The target was ribonuclease VapC from Jiangella: MIIVDASVVAEALRDHTSGYMSVLMTGEAAAPAHVDAEVLSVLRGLVRGGHLKGEDLPAYVEALATAPIDRLDVPVLLSTAVTMFDNLSAYDALYVAAAMHHDARLATRDRGMAQIASRLGVPLVAVT

The starting antibody Fv, numbered sequentially along each chain, was: VH: QVQLQESGAELVRPGASVKLSCKASGYTFTEFLLNWVKQRPGQGLEWIGNIFPGDGGTNYNQKFKDKATLTVDKSSNTAYIQLSSPTSEDSAVYYCTRARNFRTYWGQGTTLTVSA VL: DIQLTQSPALMSASPGEKVTMTCSASSSGGLKYWYQQKPRSSPKPWIYLASNLASGVPARFSGSGSGTSYSLTISSMEAEDAATYYCQQDSSSSSTFGGGTKLELK

A model of the two together, with the target as the first chain:
Amino acid sequence: MIIVDASVVAEALRDHTSGYMSVLMTGEAAAPAHVDAEVLSVLRGLVRGGHLKGEDLPAYVEALATAPIDRLDVPVLLSTAVTMFDNLSAYDALYVAAAMHHDARLATRDRGMAQIASRLGVPLVAVT
Amino acid sequence: QVQLQESGAELVRPGASVKLSCKASGYTFTEFLLNWVKQRPGQGLEWIGNIFPGDGGTNYNQKFKDKATLTVDKSSNTAYIQLSSPTSEDSAVYYCTRARNFRTYWGQGTTLTVSA
Amino acid sequence: DIQLTQSPALMSASPGEKVTMTCSASSSGGLKYWYQQKPRSSPKPWIYLASNLASGVPARFSGSGSGTSYSLTISSMEAEDAATYYCQQDSSSSSTFGGGTKLELK
Repeated sequence: MIIVDASVVAEALRDHTSGYMSVLMTGEAAAPAHVDAEVLSVLRGLVRGGHLKGEDLPAYVEALATAPIDRLDVPVLLSTAVTMFDNLSAYDALYVAAAMHHDARLATRDRGMAQIASRLGVPLVAVT
Repeated sequence: QVQLQESGAELVRPGASVKLSCKASGYTFTEFLLNWVKQRPGQGLEWIGNIFPGDGGTNYNQKFKDKATLTVDKSSNTAYIQLSSPTSEDSAVYYCTRARNFRTYWGQGTTLTVSA
Repeated sequence: DIQLTQSPALMSASPGEKVTMTCSASSSGGLKYWYQQKPRSSPKPWIYLASNLASGVPARFSGSGSGTSYSLTISSMEAEDAATYYCQQDSSSSSTFGGGTKLELK
């Protein structure tokens, strides 16, 4: 199992030839269910910033909805996630908590999340 | 058995660039961050930075941004720290460490002496 | 950066005495760790996540604290406990060490 965060998923959707799409296509990708809301937020920001055309959003949303990502229950992660609040946002803490709870590796583009996860013993996946 | 095997003691002249190494074994080198720590004689520990061997990504203490360059060779499971334009203030023991809660491992340290 | 201030910088204790040293952070945050270092040796993991003993650490040691105030306690000093102790924080952006507490046998 490889936990993927919104940074990995969003980049995979924007560049299908990237190593990020390869991570999704392994069949091992999973994320806490809030990942969908975070990716929508990233897509919204890209449209508002002029980096993505609004007319392309339906295709990105369909790709997100059909992406081979196992969505994990969030409630079981909450008690672990709160132990990290001095160091990570609630959103970021849930990805690390998921990796800890499921004894999984973590793929992220966020260096701060990677640093905390690695210190807590979560193996990281290199994505290039 | 996790091991971090550092290079031997170095004596260099001021300004002569130097590269210290840390060979990792007993774990998957590309999956965990590797940190470098400086300790001057009779002084405390200073974090220099870390590197993710999987992609070569680095994070530096701002104090060391223009002094230290962290690299890895994935084929040999070896991390490197290169010090630019060494001065007597760079004379110290340099540690590599894989920080992981109760499984944190430290190299034995490399003593660097920058002679006048 | 989170600054860590250790107190006292130097202390001594007789065998059997209770020893307490402190680590104060400039702000909350960071995962907290303690290391023991003896002369001519690398630091050894001692306490992780503020309160958990690393492997091989004697049960007379304990760690406590939260927020900005942390401590390491030895319930009964032994000669082998003479060393320098460092606290460390790891945050999402940086890592810092305290200045150390040197503990001497009296």

All structures and binding effects described here were predicted by computation, not measured.

## Mutant 1: two aromatic rings and a glycine

With heavy-chain Phe52 to Leu and Gly54 to Ser, plus light-chain Tyr33 to Leu, predicted binding strength was far lower than for the starting design. Phe52 had rested against target Leu124, Val125 and Ala126, while Gly54 only grazed Ala126. Tyr33 had packed against target Arg119 and hydrogen-bonded to it. The mutant could not be placed reliably, so the cost of losing either ring could only be inferred.

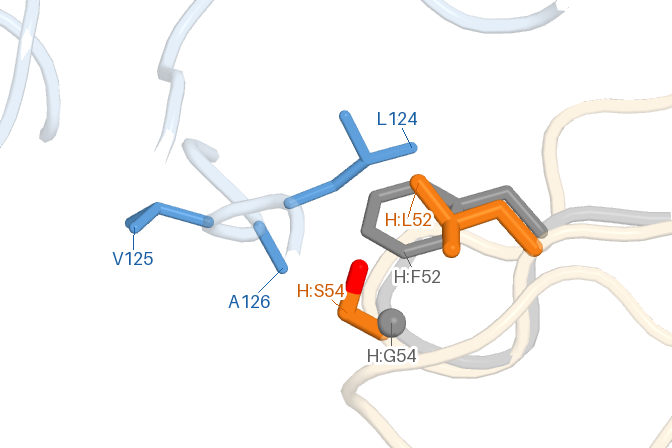
Heavy-chain Phe52 to Leu and Gly54 to Ser, overlaid on the earlier pose, with old side chains gray, new ones orange and target Leu124, Val125 and Ala126 blue. Here and below, any dashes link polar atoms that lie close in one sampled model; the text goes by what most predictions agree on, which may be fewer bonds.

## Mutant 2: CDR-H3 and CDR-L1

With heavy-chain Arg100 to His, plus light-chain Gly30 to Gln and Leu31 to Arg, computed binding came out much weaker than for the start. Arg100 had hydrogen-bonded to the backbone of target Gly121, and the Gly30 backbone to target Asn87. Leu31 had nestled among target Ile116, Arg119 and Leu120. No dependable complex emerged, but a positive charge plausibly suited that greasy, already positive patch poorly.

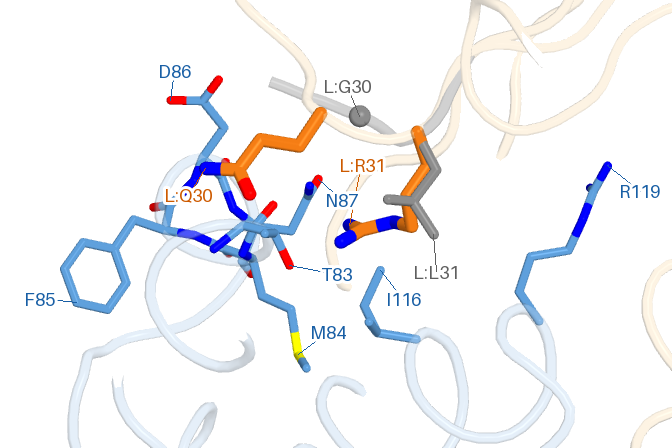
Light-chain Leu31 to Arg and Gly30 to Gln, overlaid on the earlier pose near target Asn87, Ile116 and Arg119.

## Mutant 3: a ring on each chain

With heavy-chain Phe32 to Tyr and light-chain Tyr33 to Val, the binder was predicted to hold the target far less firmly than the start did. Phe32 had lain against target Gly121 and Pro123. The new arrangement was uncertain, although valine could not have supplied the tyrosine's hydrogen bond to target Arg119.

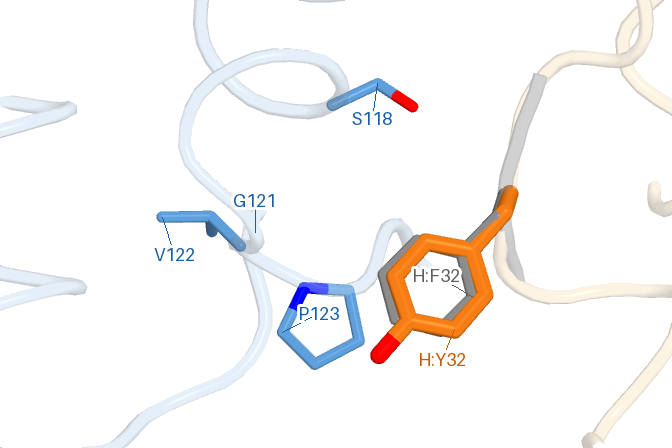
Heavy-chain Phe32 to Tyr beside target Gly121, Val122 and Pro123.

## Mutant 4: one larger side chain, two smaller

Modelled binding strength with heavy-chain Phe52 to Trp and Thr104 to Ser, plus light-chain Ser93 to Gly, fell far below that of the start. Trp52 still touched target Leu124 and Val125 but lost Ala126, and heavy-chain Arg100 lost its hydrogen bond to target Gly121. Ser104, like threonine, only brushed target Arg119. Meanwhile, the Gly93 backbone gained a hydrogen bond to target Gln115, and heavy-chain Phe32 reached target Val122. These mixed changes did not explain so large a drop.

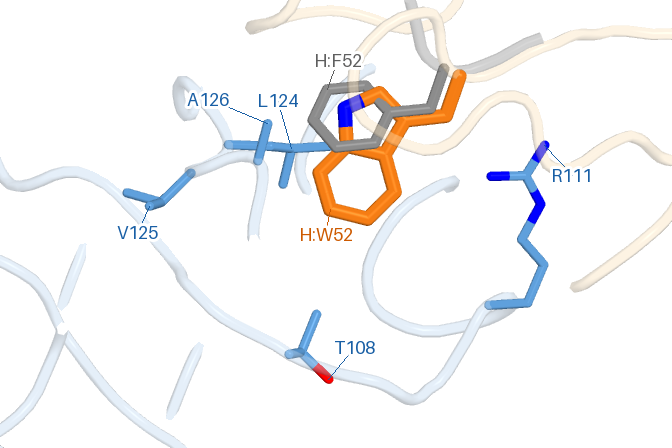
Heavy-chain Phe52 to Trp beside target Leu124, Val125 and Ala126.

## Mutant 5: basic side chains

With heavy-chain Arg100 to Lys and light-chain Tyr33 to Arg, predicted binding came out far weaker than for the start. With no trustworthy structure, it was unclear whether lysine kept the contact with target Gly121. The new Arg33 may have repelled target Arg119, the tyrosine's former partner.

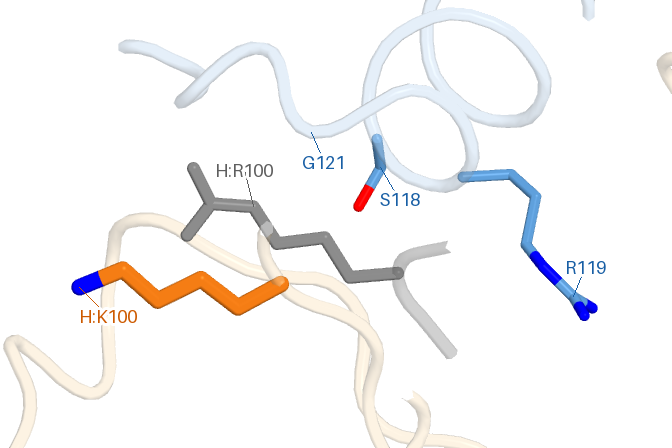
Heavy-chain Arg100 to Lys, overlaid on the earlier pose near target Ser118, Arg119 and Gly121.

## Mutant 6: a leucine and an aspartate

With heavy-chain Leu33 to Ala and light-chain Asp90 to Asn, the binder was expected to grip much less firmly than the start. Leu33 had covered target Gln115 and Ser118, and Asp90 had formed a salt bridge with target Arg119. The binding mode was unresolved, but alanine offered less packing surface and asparagine no charge, and either could have mattered.

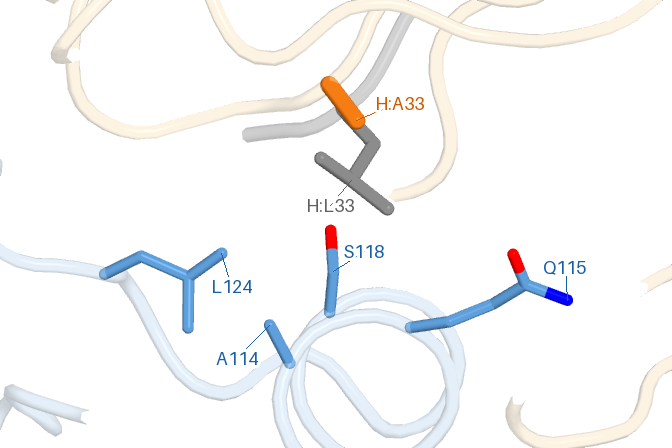
Heavy-chain Leu33 to Ala, overlaid on the earlier pose near target Gln115 and Ser118.

## Mutant 7: three polar positions

Computed binding strength with heavy-chain Glu31 to Phe and Asn59 to Thr, plus light-chain Gln88 to Trp, was far lower than for the start. Glu31 had made a salt bridge with target Arg105, while Asn59 and Gln88 had hydrogen-bonded to target Gln115 and Arg119, respectively. No reliable placement was found. Replacing the polar partners of target arginines with bulky rings was a likely cost.

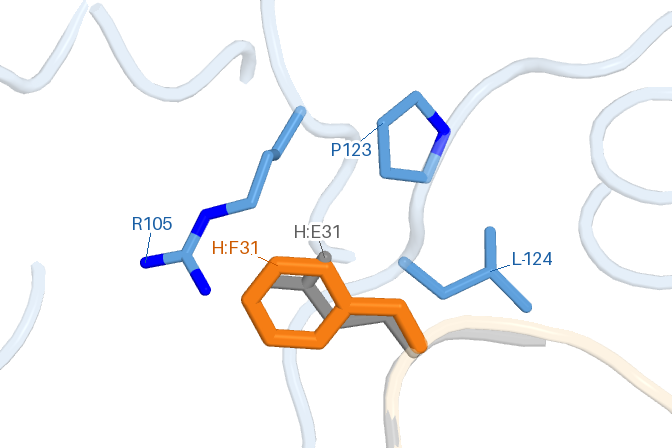
Heavy-chain Glu31 to Phe beside target Arg105, Pro123 and Leu124.

## Mutant 8: rearranged charges

With heavy-chain Arg100 to Ser, plus light-chain Tyr33 to Arg and Asp90 to Ser, modelled binding came out much weaker than for the start. Arg100 had contacted target Gly121, and the other two had held target Arg119. The new contacts were uncertain, but removing an acid while adding a base probably made Arg119 harder to accommodate.

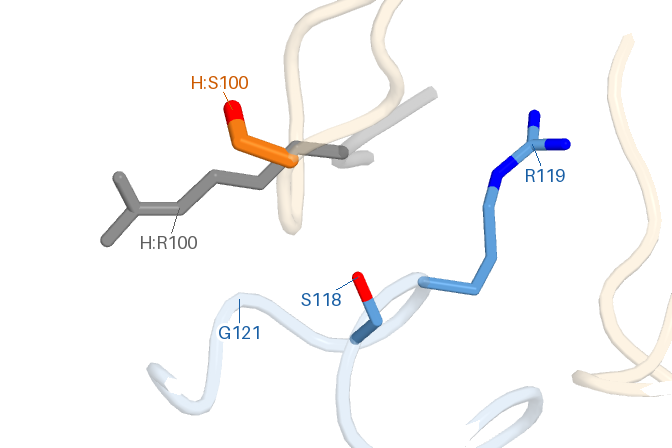
Heavy-chain Arg100 to Ser, overlaid on the earlier pose near target Ser118, Arg119 and Gly121.

## Mutant 9: two hydroxyl groups

With heavy-chain Thr58 to Ile and light-chain Ser94 to Leu, the predicted hold on the target was far looser than for the start, still the best design so far. Thr58 had hydrogen-bonded to target Arg111 through its backbone, and Ser94 had only skimmed target Gln115. Those contacts did not explain the loss, and the mutant gave no credible complex.

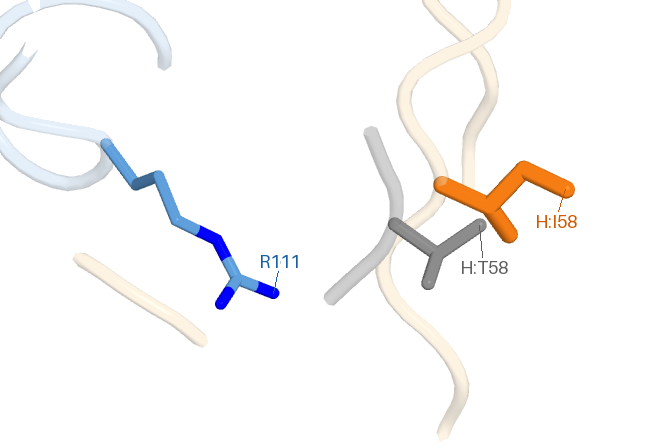
Heavy-chain Thr58 to Ile beside target Arg111.

## Mutant 10: rings in the heavy-chain loops

Predicted binding strength with heavy-chain Leu33 to His, Gly57 to Trp and Arg100 to His was higher than for the start. Trp57 lay against target Arg111, where glycine had made no lasting contact, and an indole suited arginine's flat, charged end. His33 traded packing on target Gln115 for Ala114 and added a hydrogen bond to Ser118. His100 stayed against target Gly121 but lost the hydrogen bond there, making a backbone one to Arg119.

Elsewhere, heavy-chain Phe32 reached target Val122, and heavy-chain Thr104 hydrogen-bonded to target Arg119. No single swap could be credited, and all three were carried forward.

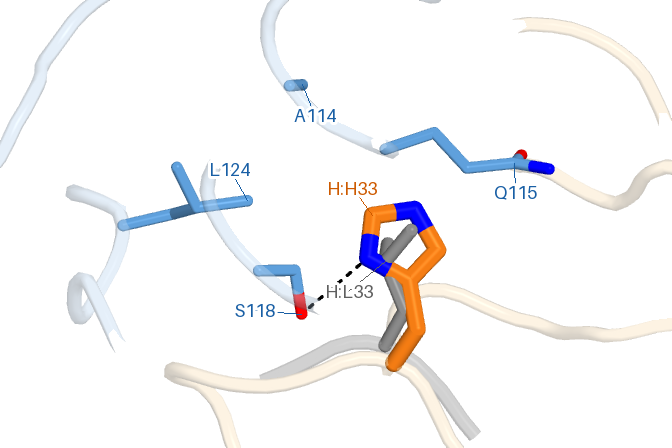
Heavy-chain Leu33 to His beside target Ala114, Gln115 and Ser118.

## Mutant 11: one phenylalanine out, another in

With heavy-chain Phe52 to Ile and light-chain Gly30 to Phe, computed binding came out far weaker than for mutant 10, the best design so far. Phe52 had touched target Leu124, and the Gly30 backbone had hydrogen-bonded to target Asn87. Lost ring packing or a crowded light-chain loop might have been responsible, but no dependable structure was available to tell.

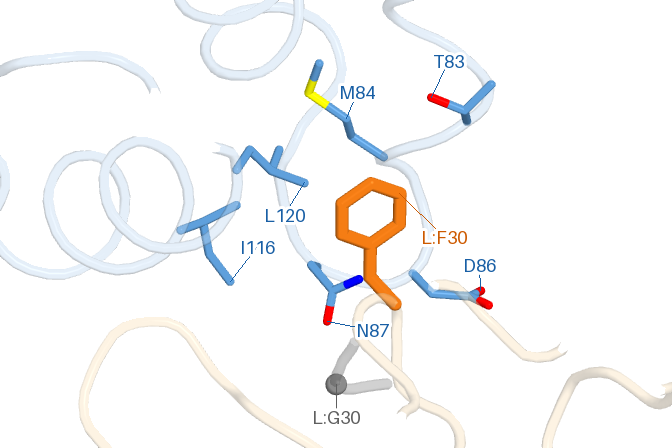
Light-chain Gly30 to Phe, overlaid on the earlier pose near target Met84, Asp86 and Asn87.

## Mutant 12: the first loop of each chain

With heavy-chain His33 to Leu and light-chain Leu31 to Tyr, the binder was predicted to hold the target more firmly than mutant 10 did. The restored Leu33 returned from target Ala114 to Gln115, giving up histidine's extra hydrogen bond to Ser118. Tyr31 kept contact with target Asn87, Ile116 and Leu120, but not Arg119. Its ring and hydroxyl plausibly suited this partly polar patch.

Heavy-chain Phe52 regained target Val125, and heavy-chain Asp55 exchanged a salt bridge with target Arg111 for contact with Ala126 and a hydrogen bond to the Val127 backbone. Light-chain Tyr35 and Gln88 lost their hydrogen bonds to target Arg119. Both swaps were kept, their separate effects unknown.

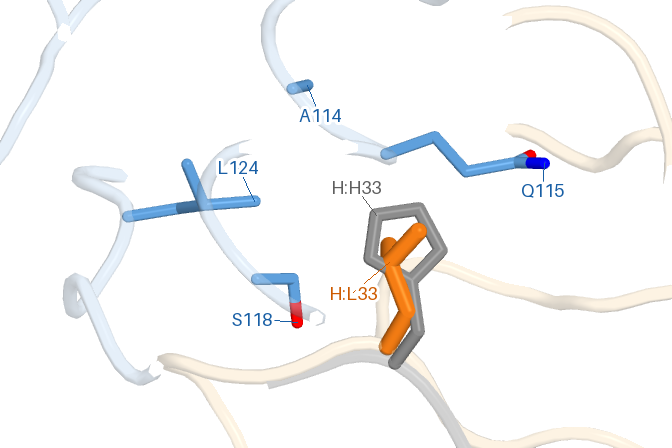
Heavy-chain His33 to Leu beside target Ala114, Gln115 and Ser118.

## Mutant 13: CDR-H2 and CDR-H3

Modelled binding strength with heavy-chain Asn59 to Thr and Phe102 to Ala was higher than for mutant 12. Asn59 had by then only grazed target Arg111 and Gln115, whereas Thr59 hydrogen-bonded to Gln115. Neither Phe102 nor Ala102 touched the target consistently. Light-chain Gln88 recovered its bond to target Arg119, while light-chain Ser91 lost its backbone bond to target Gln115. The threonine may have helped, but so might an indirect effect of alanine on its loop. Both swaps were carried forward.

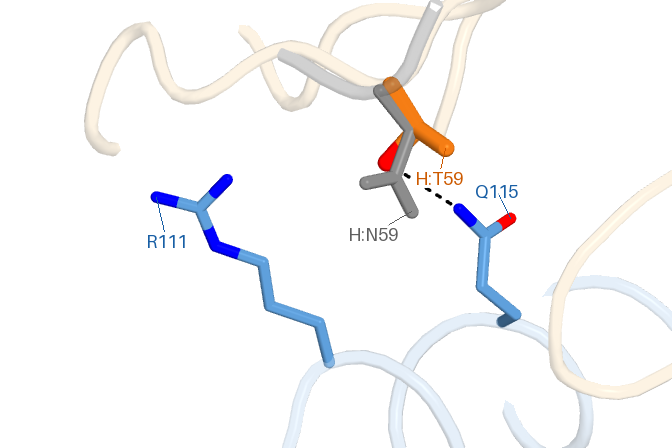
Heavy-chain Asn59 to Thr beside target Arg111 and Gln115.

## Mutant 14: charges at the rim

With heavy-chain Gly54 to Glu and Arg103 to Ser, predicted binding came out weaker than for mutant 13. Glu54 pressed against target Ala126, which glycine had scarcely reached, but heavy-chain Phe52 lost target Val125. Ser103, like arginine, made only glancing contact with target Arg119. Added bulk at position 54 may have nudged the nearby ring, and neither swap was kept.

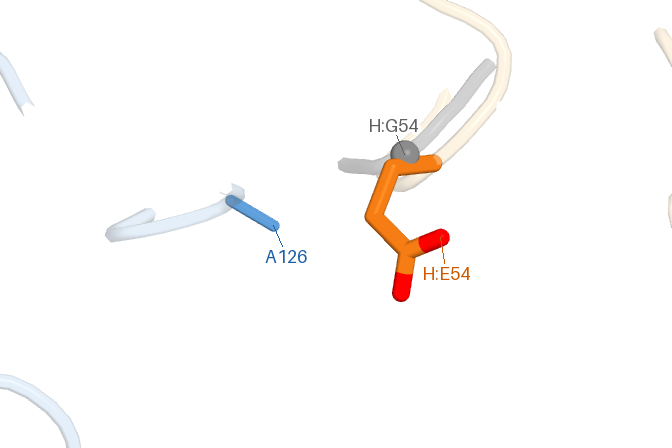
Heavy-chain Gly54 to Glu beside target Ala126.

## What the predictions favored

The best design overall was mutant 13: VH: QVQLQESGAELVRPGASVKLSCKASGYTFTEFLLNWVKQRPGQGLEWIGNIFPGDGWTTYNQKFKDKATLTVDKSSNTAYIQLSSPTSEDSAVYYCTRAHNARTYWGQGTTLTVSA VL: DIQLTQSPALMSASPGEKVTMTCSASSSGGYKYWYQQKPRSSPKPWIYLASNLASGVPARFSGSGSGTSYSLTISSMEAEDAATYYCQQDSSSSSTFGGGTKLELK

It carried heavy-chain Gly57 to Trp, Asn59 to Thr, Arg100 to His and Phe102 to Ala, plus light-chain Leu31 to Tyr, and was predicted to bind far better than the start.

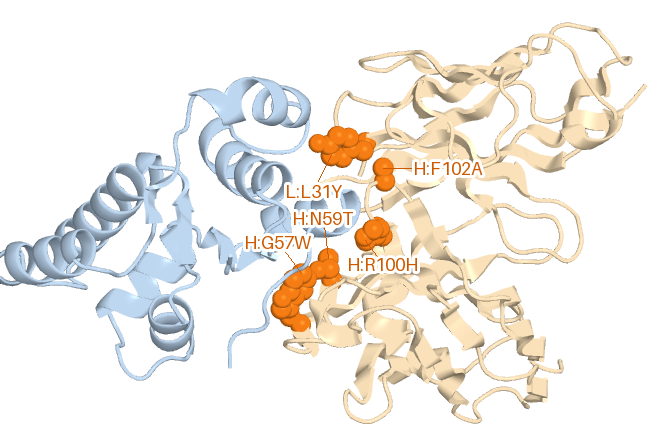
The final complex, with the target pale blue, the binder pale orange and side chains that differ from the start as orange spheres.

The predictions favored surrounding target Arg119 with an acid, a ring and neutral hydrogen-bonding groups: light-chain Asp90, Tyr33 and Gln88, and heavy-chain Thr104. Target Arg105 likewise paired with an acid, heavy-chain Glu31, and target Arg111 with a ring, heavy-chain Trp57.

They also favored rings at heavy-chain Phe32, Phe52 and His100 along target Gly121 through Ala126, and at light-chain Tyr31 over target Ile116 and Leu120. Around target Gln115, heavy-chain Leu33 supplied packing, while the small polar heavy-chain Asn50 and Thr59 supplied hydrogen bonds.

The predictions disfavored mutants that added positive charge near target Arg119, removed the acids facing target Arg105 or Arg119, replaced heavy-chain Phe52 or light-chain Tyr33, or enlarged light-chain Gly30 or heavy-chain Gly54. Because every mutant combined swaps, each of these preferences remained an inference.